The starting design is a 64-residue minibinder with three helices and a C-terminal tail, and it has no well-defined position on its target, the oxygen sensor histidine kinase NreB from Hyphomicrobiales. All structures and binding outcomes here come from prediction, and none has been measured.

Target sequence: MTESVRALLVDDAEIEFLTLERMLRRLPGPKRVLDWSPNYADASAVIQRDAHDLYFVDIRLGPDSGLGLIRDARRRGVRKPMIVLTGYGSQEVDRAATEAGANDYLVKGEFDAVLLERTIRYAERNARDIVELDRRLAQSEAATRELKVQTVRRANAEAELSEVLRRTVNEQEAERQRIARELHDSLGQSLALLQLGLDSMARGVSGAADLRDEIASLKGLTVRISEEVNRLAWEIRPTALDDLGLQEAIRQLPAEWRSRCSLDFDLHLALDRRLPAGLDSALYRVLQEAITNIVRHAGATRAGIILECTGEEVRMIVEDDGRGFSAEETGPVGPSSRRLGLLGIRERLSLVGGSLEIESAPGRGTTLFARVPL

Starting binder: MSEEEEIKKKLEEILKKHGLSLENVTFRELYRAAKESGVSFEEFIKLFRILRKFRSKFGFFRFR

The predicted pose of the binder on its target:
């Protein structure tokens, strides 16, 4: 299917029209029909209709300039290829044609059909390329604007989520503090009163050995229940953490764990002040999870804890001499309870700006490196 | 030179400066020496990893 190309020559000489028409008729490719405008005024009106596919414009149109005609056409939005015709070629003519918006130029009397065809083909390609580049630039600018909007929206959503998570963790820790205090104060006192009552009953019983044995058995039960309550309160949140701070809570660990494991604690504690409540809670939860892992999984005989303030951060290091674990056990497919515990610890530290590193390998124990900025 | 080799060289330099041996250094001694040498916490963890590769039971405990 062949479309004809409508071309316009703007030149005041009819011989130039006849010459160009004859050359165009002989060119290979699409049929080209040449129209003629002999002056500026006629050409301006014809070009405004934008009904031609290709323009040839003589650089001189009597008293008027062909370059001015091209300039005016471009200002009105005509984007079709325009080729300047000139009587002589120079760098100055080339530059002036380009600045006016022409796609190329030809020197009258110095071109044949081969050069004409090539000039037309390159001018048509140049015109299409300019239009396509402008379109792509507009699209790129619009995409950039949308990306900037979405980046801001994402940042705002992330900040809101982080604040919700921080508030939820704080409320959870506050509830744990309330429960642990209530367990320690209320149930501990009730059990102490029960034990005193049993002591009183035992002193009042004479000559009833099986009744004294039954009372002694009940006293043993109250002691075991009291120990269980204290253990649960410590697991929820030790009162020493709230009353005396993180360092003192850690100092009490050997006594709290003596009956439950044969773990030998080695403590190096060098904090010189109380931490803000958020930091001590985060570090305490790291420690609590670490000790739980040591007791449940490691088979360790020793645990070392370093806690110190160094420069603008607090560092806590927890080490055991147990069997260790591989990176696969902490990855997506590792044991569920260990994987979830370590992920929770890492998230808790990140909420206070801290970090957690874990070094473990089978047969080589485990070391946790936690730090929190002050 | 690989990053691992650079870290190993730094480990040996720190140990030599503080009169410590690769075979006998404890965790506490290494940690203290690294702090005195101005080593960042991240860099200390890398030193610890290298030392652990050369010893099967590294830690700040000496098993008796």
């Amino acid at each position: 299917m062949t479309e004809s190309v409508r071309a316009l020559l703007v030149d005041d000489a009819e011989i130039e029209f006849l010459t160009l028409e004859r050359m165009l008729r002989r060119l290979p490719g699409p049929k080209r029909v040449l129209d003629w405008s002999p002056n500026y005024a006629d050409a301006s009106a014809v070009i405004q209709r934008d009904a031609h596919d290709l323009y040839f414009v003589d650089i001189r149109l009597g008293p008027d300039s062909g370059l001015g005609l091209i300039r005016d056409a471009r200002r009105r939005g005509v984007r079709k290829p325009m080729i300047v015709l000139t009587g002589y070629g120079s760098q100055e003519v080339d530059r002036a044609a380009t600045e006016a918006g022409a796609n190329d130029y030809l020197v009258k009397g110095e071109f044949d059909a081969v050069l004409l065809e090539r000039t037309i083909r390159y001018a048509e390609r140049n015109a299409r390329d300019i239009v396509e580049l402008d379109r792509r630039l507009a699209q790129s600018e619009a995409a950039t604007r949308e990306l900037k909007v979405q980046t801001v929206r994402r940042a705002n959503a992330e900040a809101e989520l982080s604040e919700v998570l921080r508030r939820t963790v704080n409320e959870q820790e506050a509830e744990r503090q309330r429960i642990a205090r209530e367990l320690h104060d209320s149930l501990g006192q009730s059990l102490a009163l029960l034990q005193l009552g049993l002591d009183s009953m035992a002193r009042g019983v004479s000559g009833a050995a099986d009744l004294r044995d039954e009372i002694a058995s009940l006293k043993g039960l109250t002691v075991r229940i009291s120990e269980e309550v204290n253990r649960l309160a410590w697991e929820i949140r030790p009162t020493a953490l709230d009353d005396l701070g993180l360092q003192e809570a850690i100092r009490q660990l050997p006594a709290e764990w003596r009956s439950r494991c044969s773990l030998d604690f080695d403590l190096h504690l060098a904090l010189d002040r109380r931490l803000p409540a958020g930091l001590d809670s985060a570090l305490y939860r790291v420690l609590q999870e670490a000790i739980t892992n040591i007791v449940r999984h490691a088979g360790a005989t020793r645990a070392g804890i370093i806690l110190e303030c160094t420069g603008e951060e607090v560092r806590m290091i927890v080490e055991d001499d147990g069997r260790g674990f591989s990176a696969e056990e902490t990855g997506p497919v590792g044991p569920s309870s260990r994987r979830l515990g370590l992920l929770g610890i890492r998230e808790r530290l990140s909420l206070v700006g801290g970090s957690l590193e874990i070094e473990s390998a089978p047969g080589r124990g485990t070391t946790l490196f936690a730090r929190v900025p002050l | 030179m690989s990053e691992e080799e650079e870290i190993k060289k730094k480990l040996e330099e720190i140990l030599k400066k503080h009169g410590l041996s690769l075979e006998n250094v404890t965790f506490r001694e290494l940690y203290r020496a690294a702090k005195e040498s101005g080593v960042s916490f991240e860099e200390f963890i890398k030193l610890f990893r290298i030392l652990r590769k050369f010893r099967s039971k590294f830690g700040f405990f000496r098993f008796r």

Edits always refer to binder residues, and each variant is built from, and compared with, the best design so far.

## Variant 1

Q: F48, on binder helix 3, has no reliable contacts yet. What happens when F48L replaces its ring with a smaller, branched side chain?

A: The edit is computed to be unfavorable and is dropped. The binder's position stays uncertain, so contacts cannot explain why.

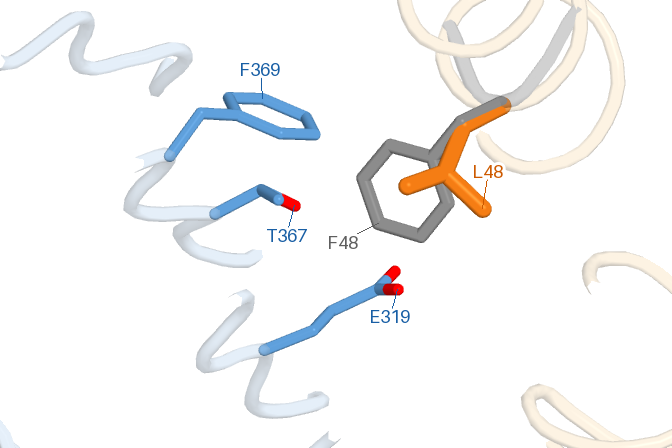
F48L overlaid near target E319, T367 and F369, with the old side chain gray, the new one orange and target residues blue. In every panel, a dashed line is a polar contact in that particular model; some don't hold up in repeat predictions, and the text doesn't count them.

## Variant 2

Q: E42D+F44L+R52L+F61Y shortens an acid and introduces two leucines on helix 3, while adding a hydroxyl to the tail. How does the unplaced binder respond?

A: The set is expected to hurt. No clear interface emerges, and no single edit can be blamed.

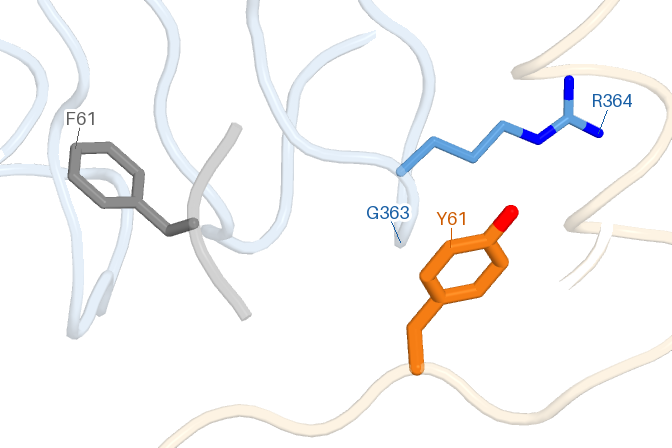
F61Y in an overlay, with target G363 and R364.

## Variant 3

Q: What about F41L+R52L+K53R+F61Y, which repeats two of those edits, removes a different helix 3 ring and exchanges one positive residue for another?

A: This too is computed to be unfavorable, again without a dependable placement to interpret.

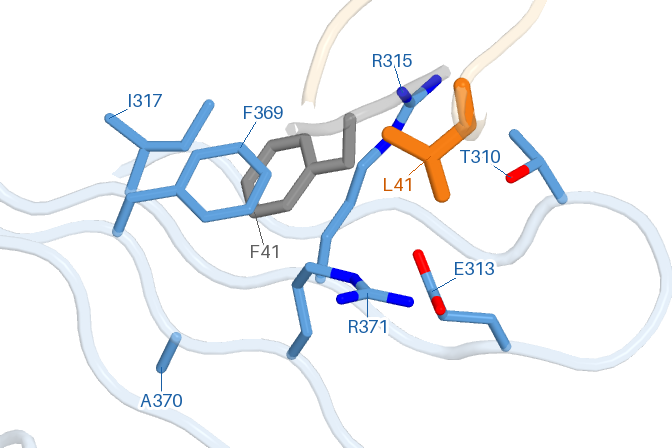
F41L beside target R315, I317, F369 and R371.

## Variant 4

Q: F41L+F48G+F60N+F63L removes four aromatic rings, none with an established partner, from helix 3 and the tail. What follows?

A: The combination is expected to hurt, so the starting design stands. The binder remains unplaced; glycine may destabilize the helix, but its effect is not isolated.

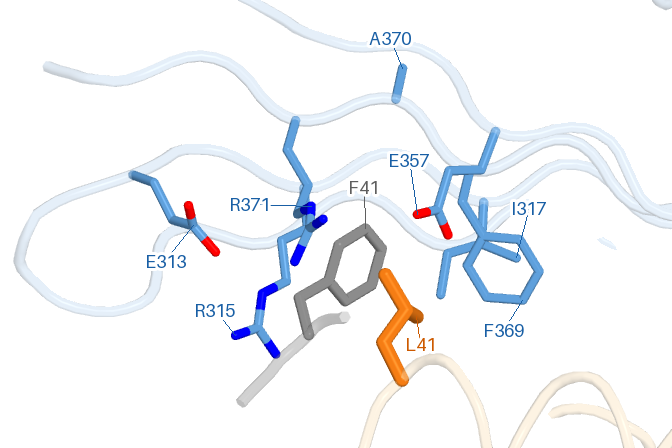
F41L near target R315, I317, E357 and F369.

## Variant 5

Q: K10, on binder helix 1, has no defined partner either. Does K10R, which preserves its positive charge, make a difference?

A: It is expected to help and is carried forward. The binder now settles against the target's strands, mainly through helices 2 and 3. R10 itself makes no consistent contact with the target, so any benefit is presumably indirect.

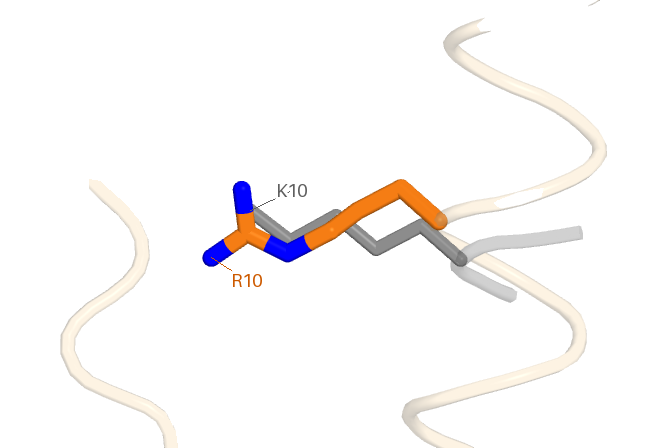
K10R, with no target residue near enough to show.

## Variant 6

Q: Binder F41 rests against target R315, I317, F369 and R371, I45 against E357 and F369, and F48 against E359, T367 and F369. In the tail, F60 contacts target G304 and E319, hydrogen bonding to the latter through its backbone. How does F41V+I45L+F48A+F60W fare?

A: It is computed to be strongly unfavorable, and the defined placement disappears. Shrinking two rings plausibly uncovers the nonpolar patch around target F369, though all four edits could contribute.

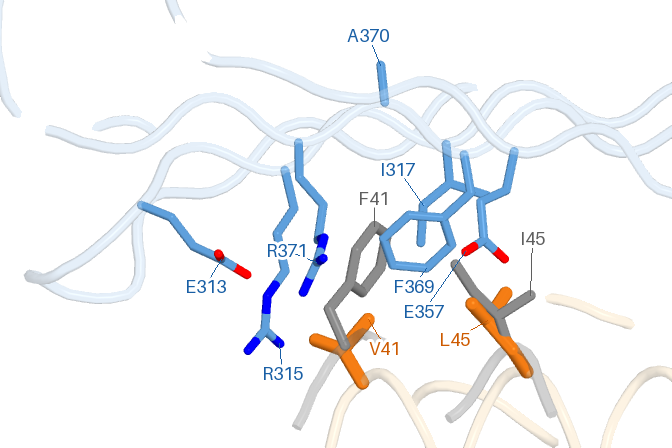
F41V+I45L with target I317, E357, F369 and R371.

## Variant 7

Q: R52, on binder helix 3, lies against target R364 and shares hydrogen bonds with it involving both backbones. What does R52Y do?

A: Tyrosine is expected to hurt. The binder no longer docks reliably, perhaps because a rigid, neutral ring cannot reproduce arginine's reach and positive charge.

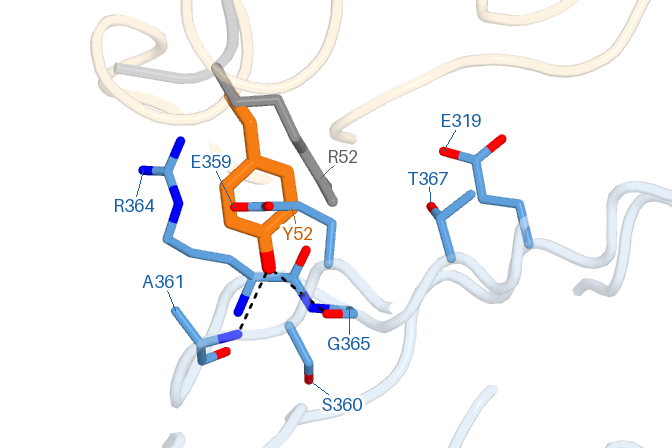
R52Y near target E319, E359 and R364.

## Variant 8

Q: K35, on binder helix 2, forms a salt bridge with target E308. What if K35A substitutes a small, helix-friendly residue?

A: The change is expected to hurt greatly, leaving the binder without a clear position. Because this is a lone edit, it suggests that the charge pair is an important anchor.

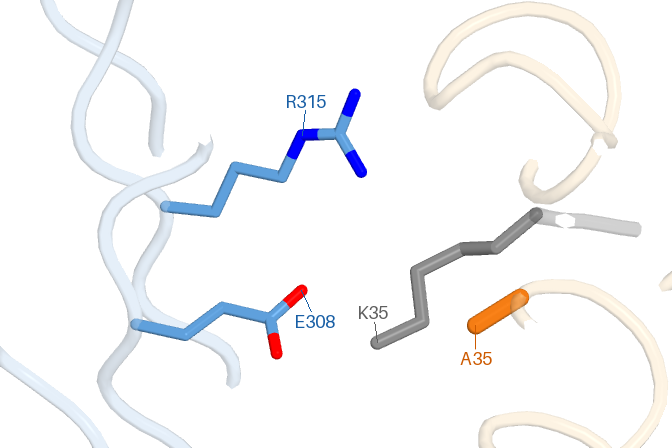
K35A beside target E308 and R315.

## Variant 9

Q: R62, in the binder's tail, has no lasting target contact. What comes of R62P?

A: Proline is computed to be favorable and is kept. P62 lies against target E319, while binder F60 gains contact with target D321, and F63 with target G304 and I305. Proline's restricted backbone may hold the tail in a shape that fits this surface.

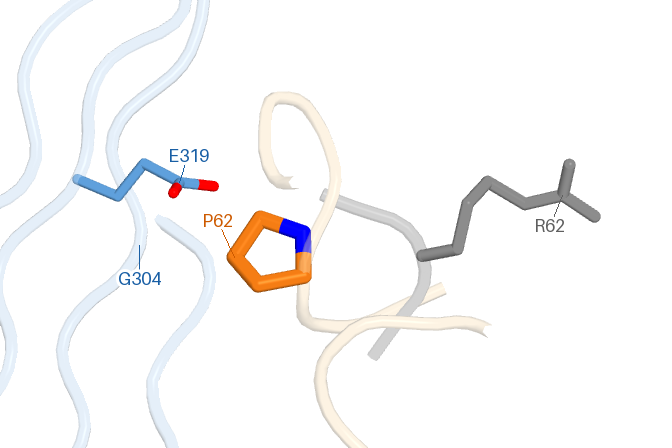
R62P in an overlay, with target G304 and E319.

## Variant 10

Q: Binder R28, on helix 2, leans on target H268, and the terminal R64 only grazes target D266. How does R28H+R64M turn out?

A: The pair is computed to be strongly unfavorable, and the interface becomes uncertain. Losing positive charge near acidic D266 is a possible cause, but the two edits cannot be separated.

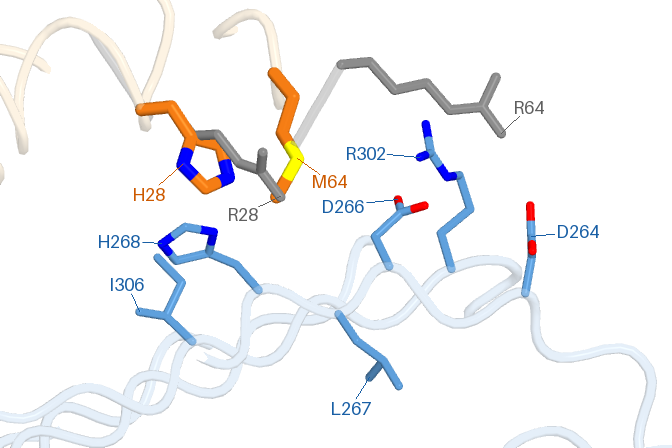
R28H+R64M laid onto the earlier pose, near target D264, D266 and H268.

## Variant 11

Q: Binder R52 now hydrogen bonds to the backbone of target R364. What is the effect of R52K, which keeps the charge?

A: It is expected to hurt. K52 retains that bond and adds further contact with R364, but binder F63 loses target I305. The local contacts do not explain the result; since tyrosine also fares worse, arginine's long reach and broad guanidinium tip may matter.

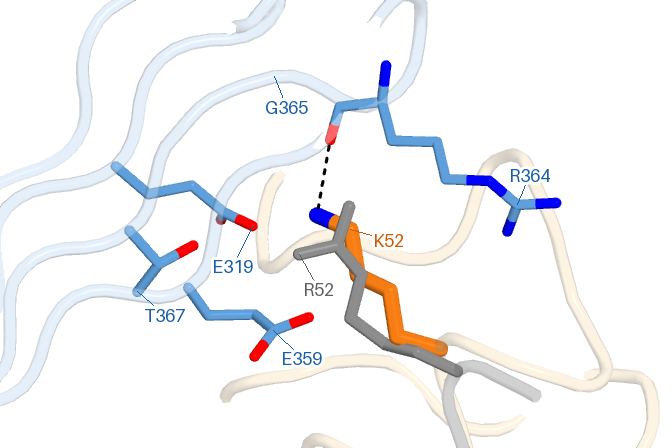
R52K with target E319, E359 and R364.

## Variant 12

Q: Binder K35 pairs with target E308, F41 and F48 flank target F369, and S56 on helix 3 brushes target R364. What does K35M+F41R+F48L+S56T bring?

A: Together these are expected to hurt greatly, and the binder loses its defined seat. Removing the salt bridge echoes K35A, and R41 may repel target R315 and R371, though neither effect is isolated here.

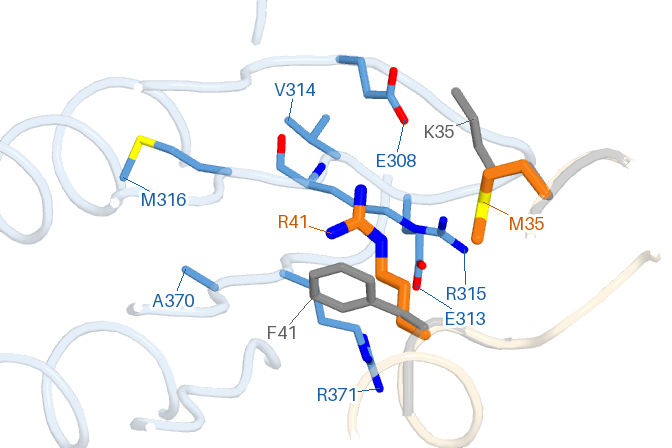
K35M+F41R laid onto the earlier pose, near target E308, R315 and R371.

## Variant 13

Q: Binder F27, on helix 2, touches target I317, while F48 covers target E359, T367 and F369. What results from F27L+F48H?

A: The pair is computed to be favorable, and both edits stay. The binder shifts: L27 fits against target G304, I306, I317 and E319, and H48 hydrogen bonds to E319 while still covering T367 and F369. Binder R28 gains a salt bridge to target D266, and Y31 and K35 settle against target I306 and E308, respectively, although the tail gives up some contacts. Histidine may suit this acidic border by combining a ring with polarity, but the credit belongs to the pair.

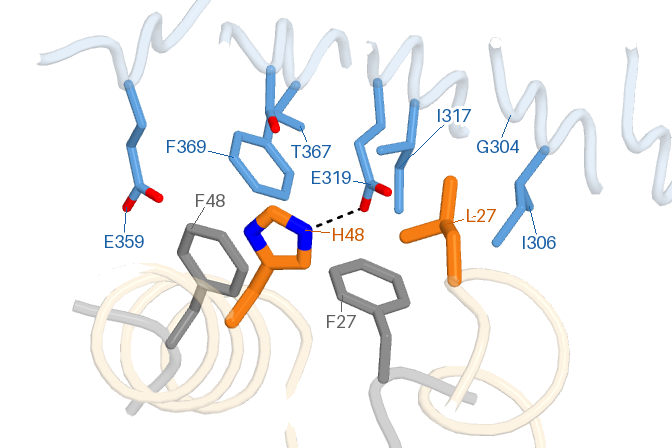
F27L+F48H with target I306, I317, E319, T367 and F369.

## Variant 14

Q: Binder K35 and E42 form salt bridges with target E308 and R371, respectively. F41 covers target I317 and F369, and H48 bonds to target E319. How does K35Y+F41W+E42Y+H48L compare?

A: It is computed to be strongly unfavorable, with no reliable docking. The likely cost is some mix of lost charge pairs, a lost hydrogen bond and crowding by tryptophan.

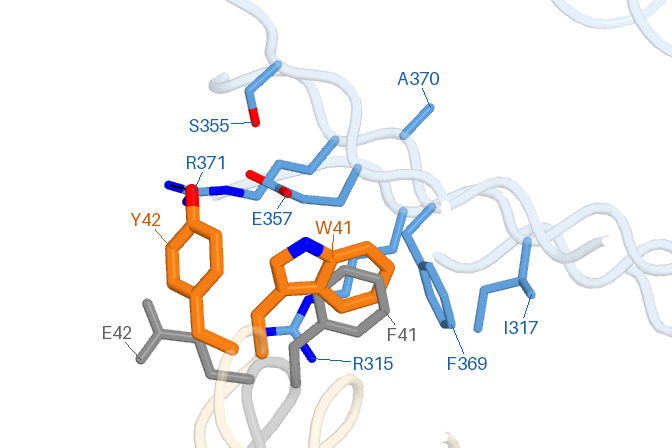
F41W+E42Y near target R315, I317, F369 and R371.

## Variant 15

Q: Binder E42 pairs with target R371, whereas F61 in the tail has no regular partner. What does E42D+F61P change?

A: It is computed to be about neutral and is not adopted. D42 keeps the salt bridge, suggesting that either acid serves. P61 skims target R302, and binder F60 and F63 reach target D321 and D266, respectively, without evident benefit.

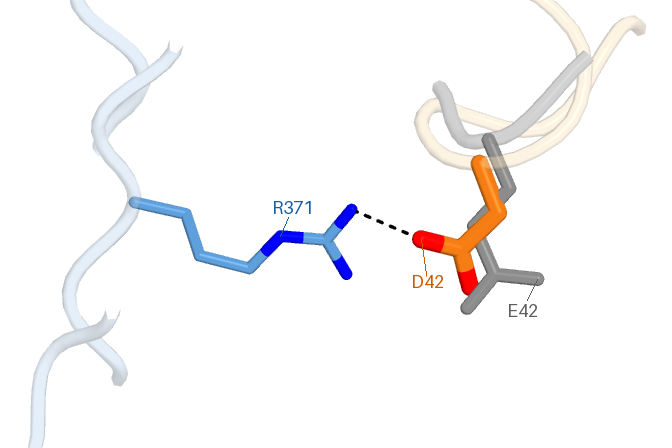
E42D beside target R371.

## Variant 16

Q: Binder S21, in a loop, has no stable contact, and R32 on helix 2 just reaches target H268. On helix 3, E42 and R49 form salt bridges with target R371 and E359, respectively. What about S21K+R32I+E42D+R49K?

A: The set is expected to help and is retained. Binder I32 and Y31 now rest against target H268, D42 keeps its bridge, K49 touches E359 without one, and K21 finds no steady partner. Closer packing around H268 may outweigh the lost bridge, though no edit is tested alone.

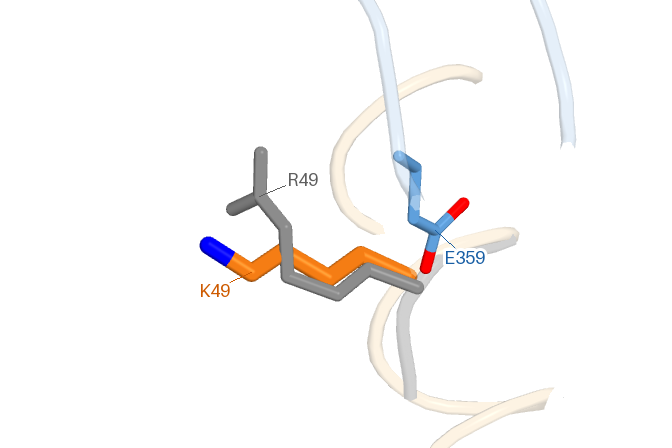
R49K beside target E359.

## What this target wants

Variant 16 is the best overall, carrying K10R+S21K+F27L+R32I+E42D+F48H+R49K+R62P. It is computed to be far more favorable than the start, with a confidently predicted interface.

Final binder: MSEEEEIKKRLEEILKKHGLKLENVTLRELYIAAKESGVSFDEFIKLHKILRKFRSKFGFFPFR

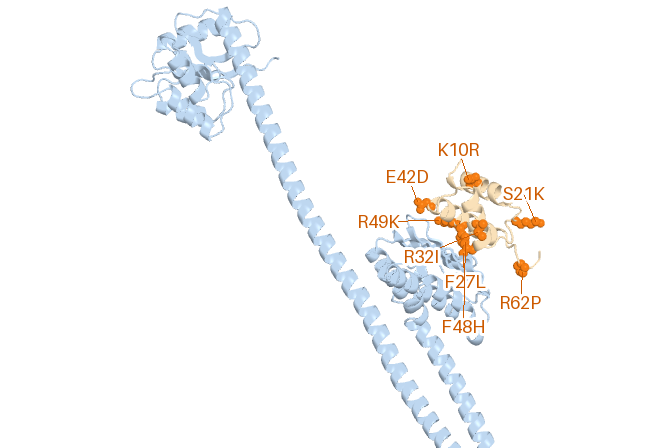
The final complex, with the target pale blue, the binder pale orange and side chains that differ from the start as orange spheres.

The predictions favor a hydrophobic center laid across the target's strands. Binder L27 and Y31 cover target I306 and I317, binder F41, F44 and I45 gather around target F369, and I32 meets target H268.

Around that center they favor complementary polar side chains: positive R28 and K35 for target D266 and E308, and an acid at binder position 42 for target R371. Binder H48 hydrogen bonds to target E319 and E359, while R52 pairs with E319 and bonds to the backbones of target D320 and R364. Away from this core, R10 and P62 are expected to help.

The predictions argue against trimming K35 or exchanging R52 for tyrosine or lysine. Less certainly, because those edits come only in groups, they also discourage replacing F41 or removing the charge of R28.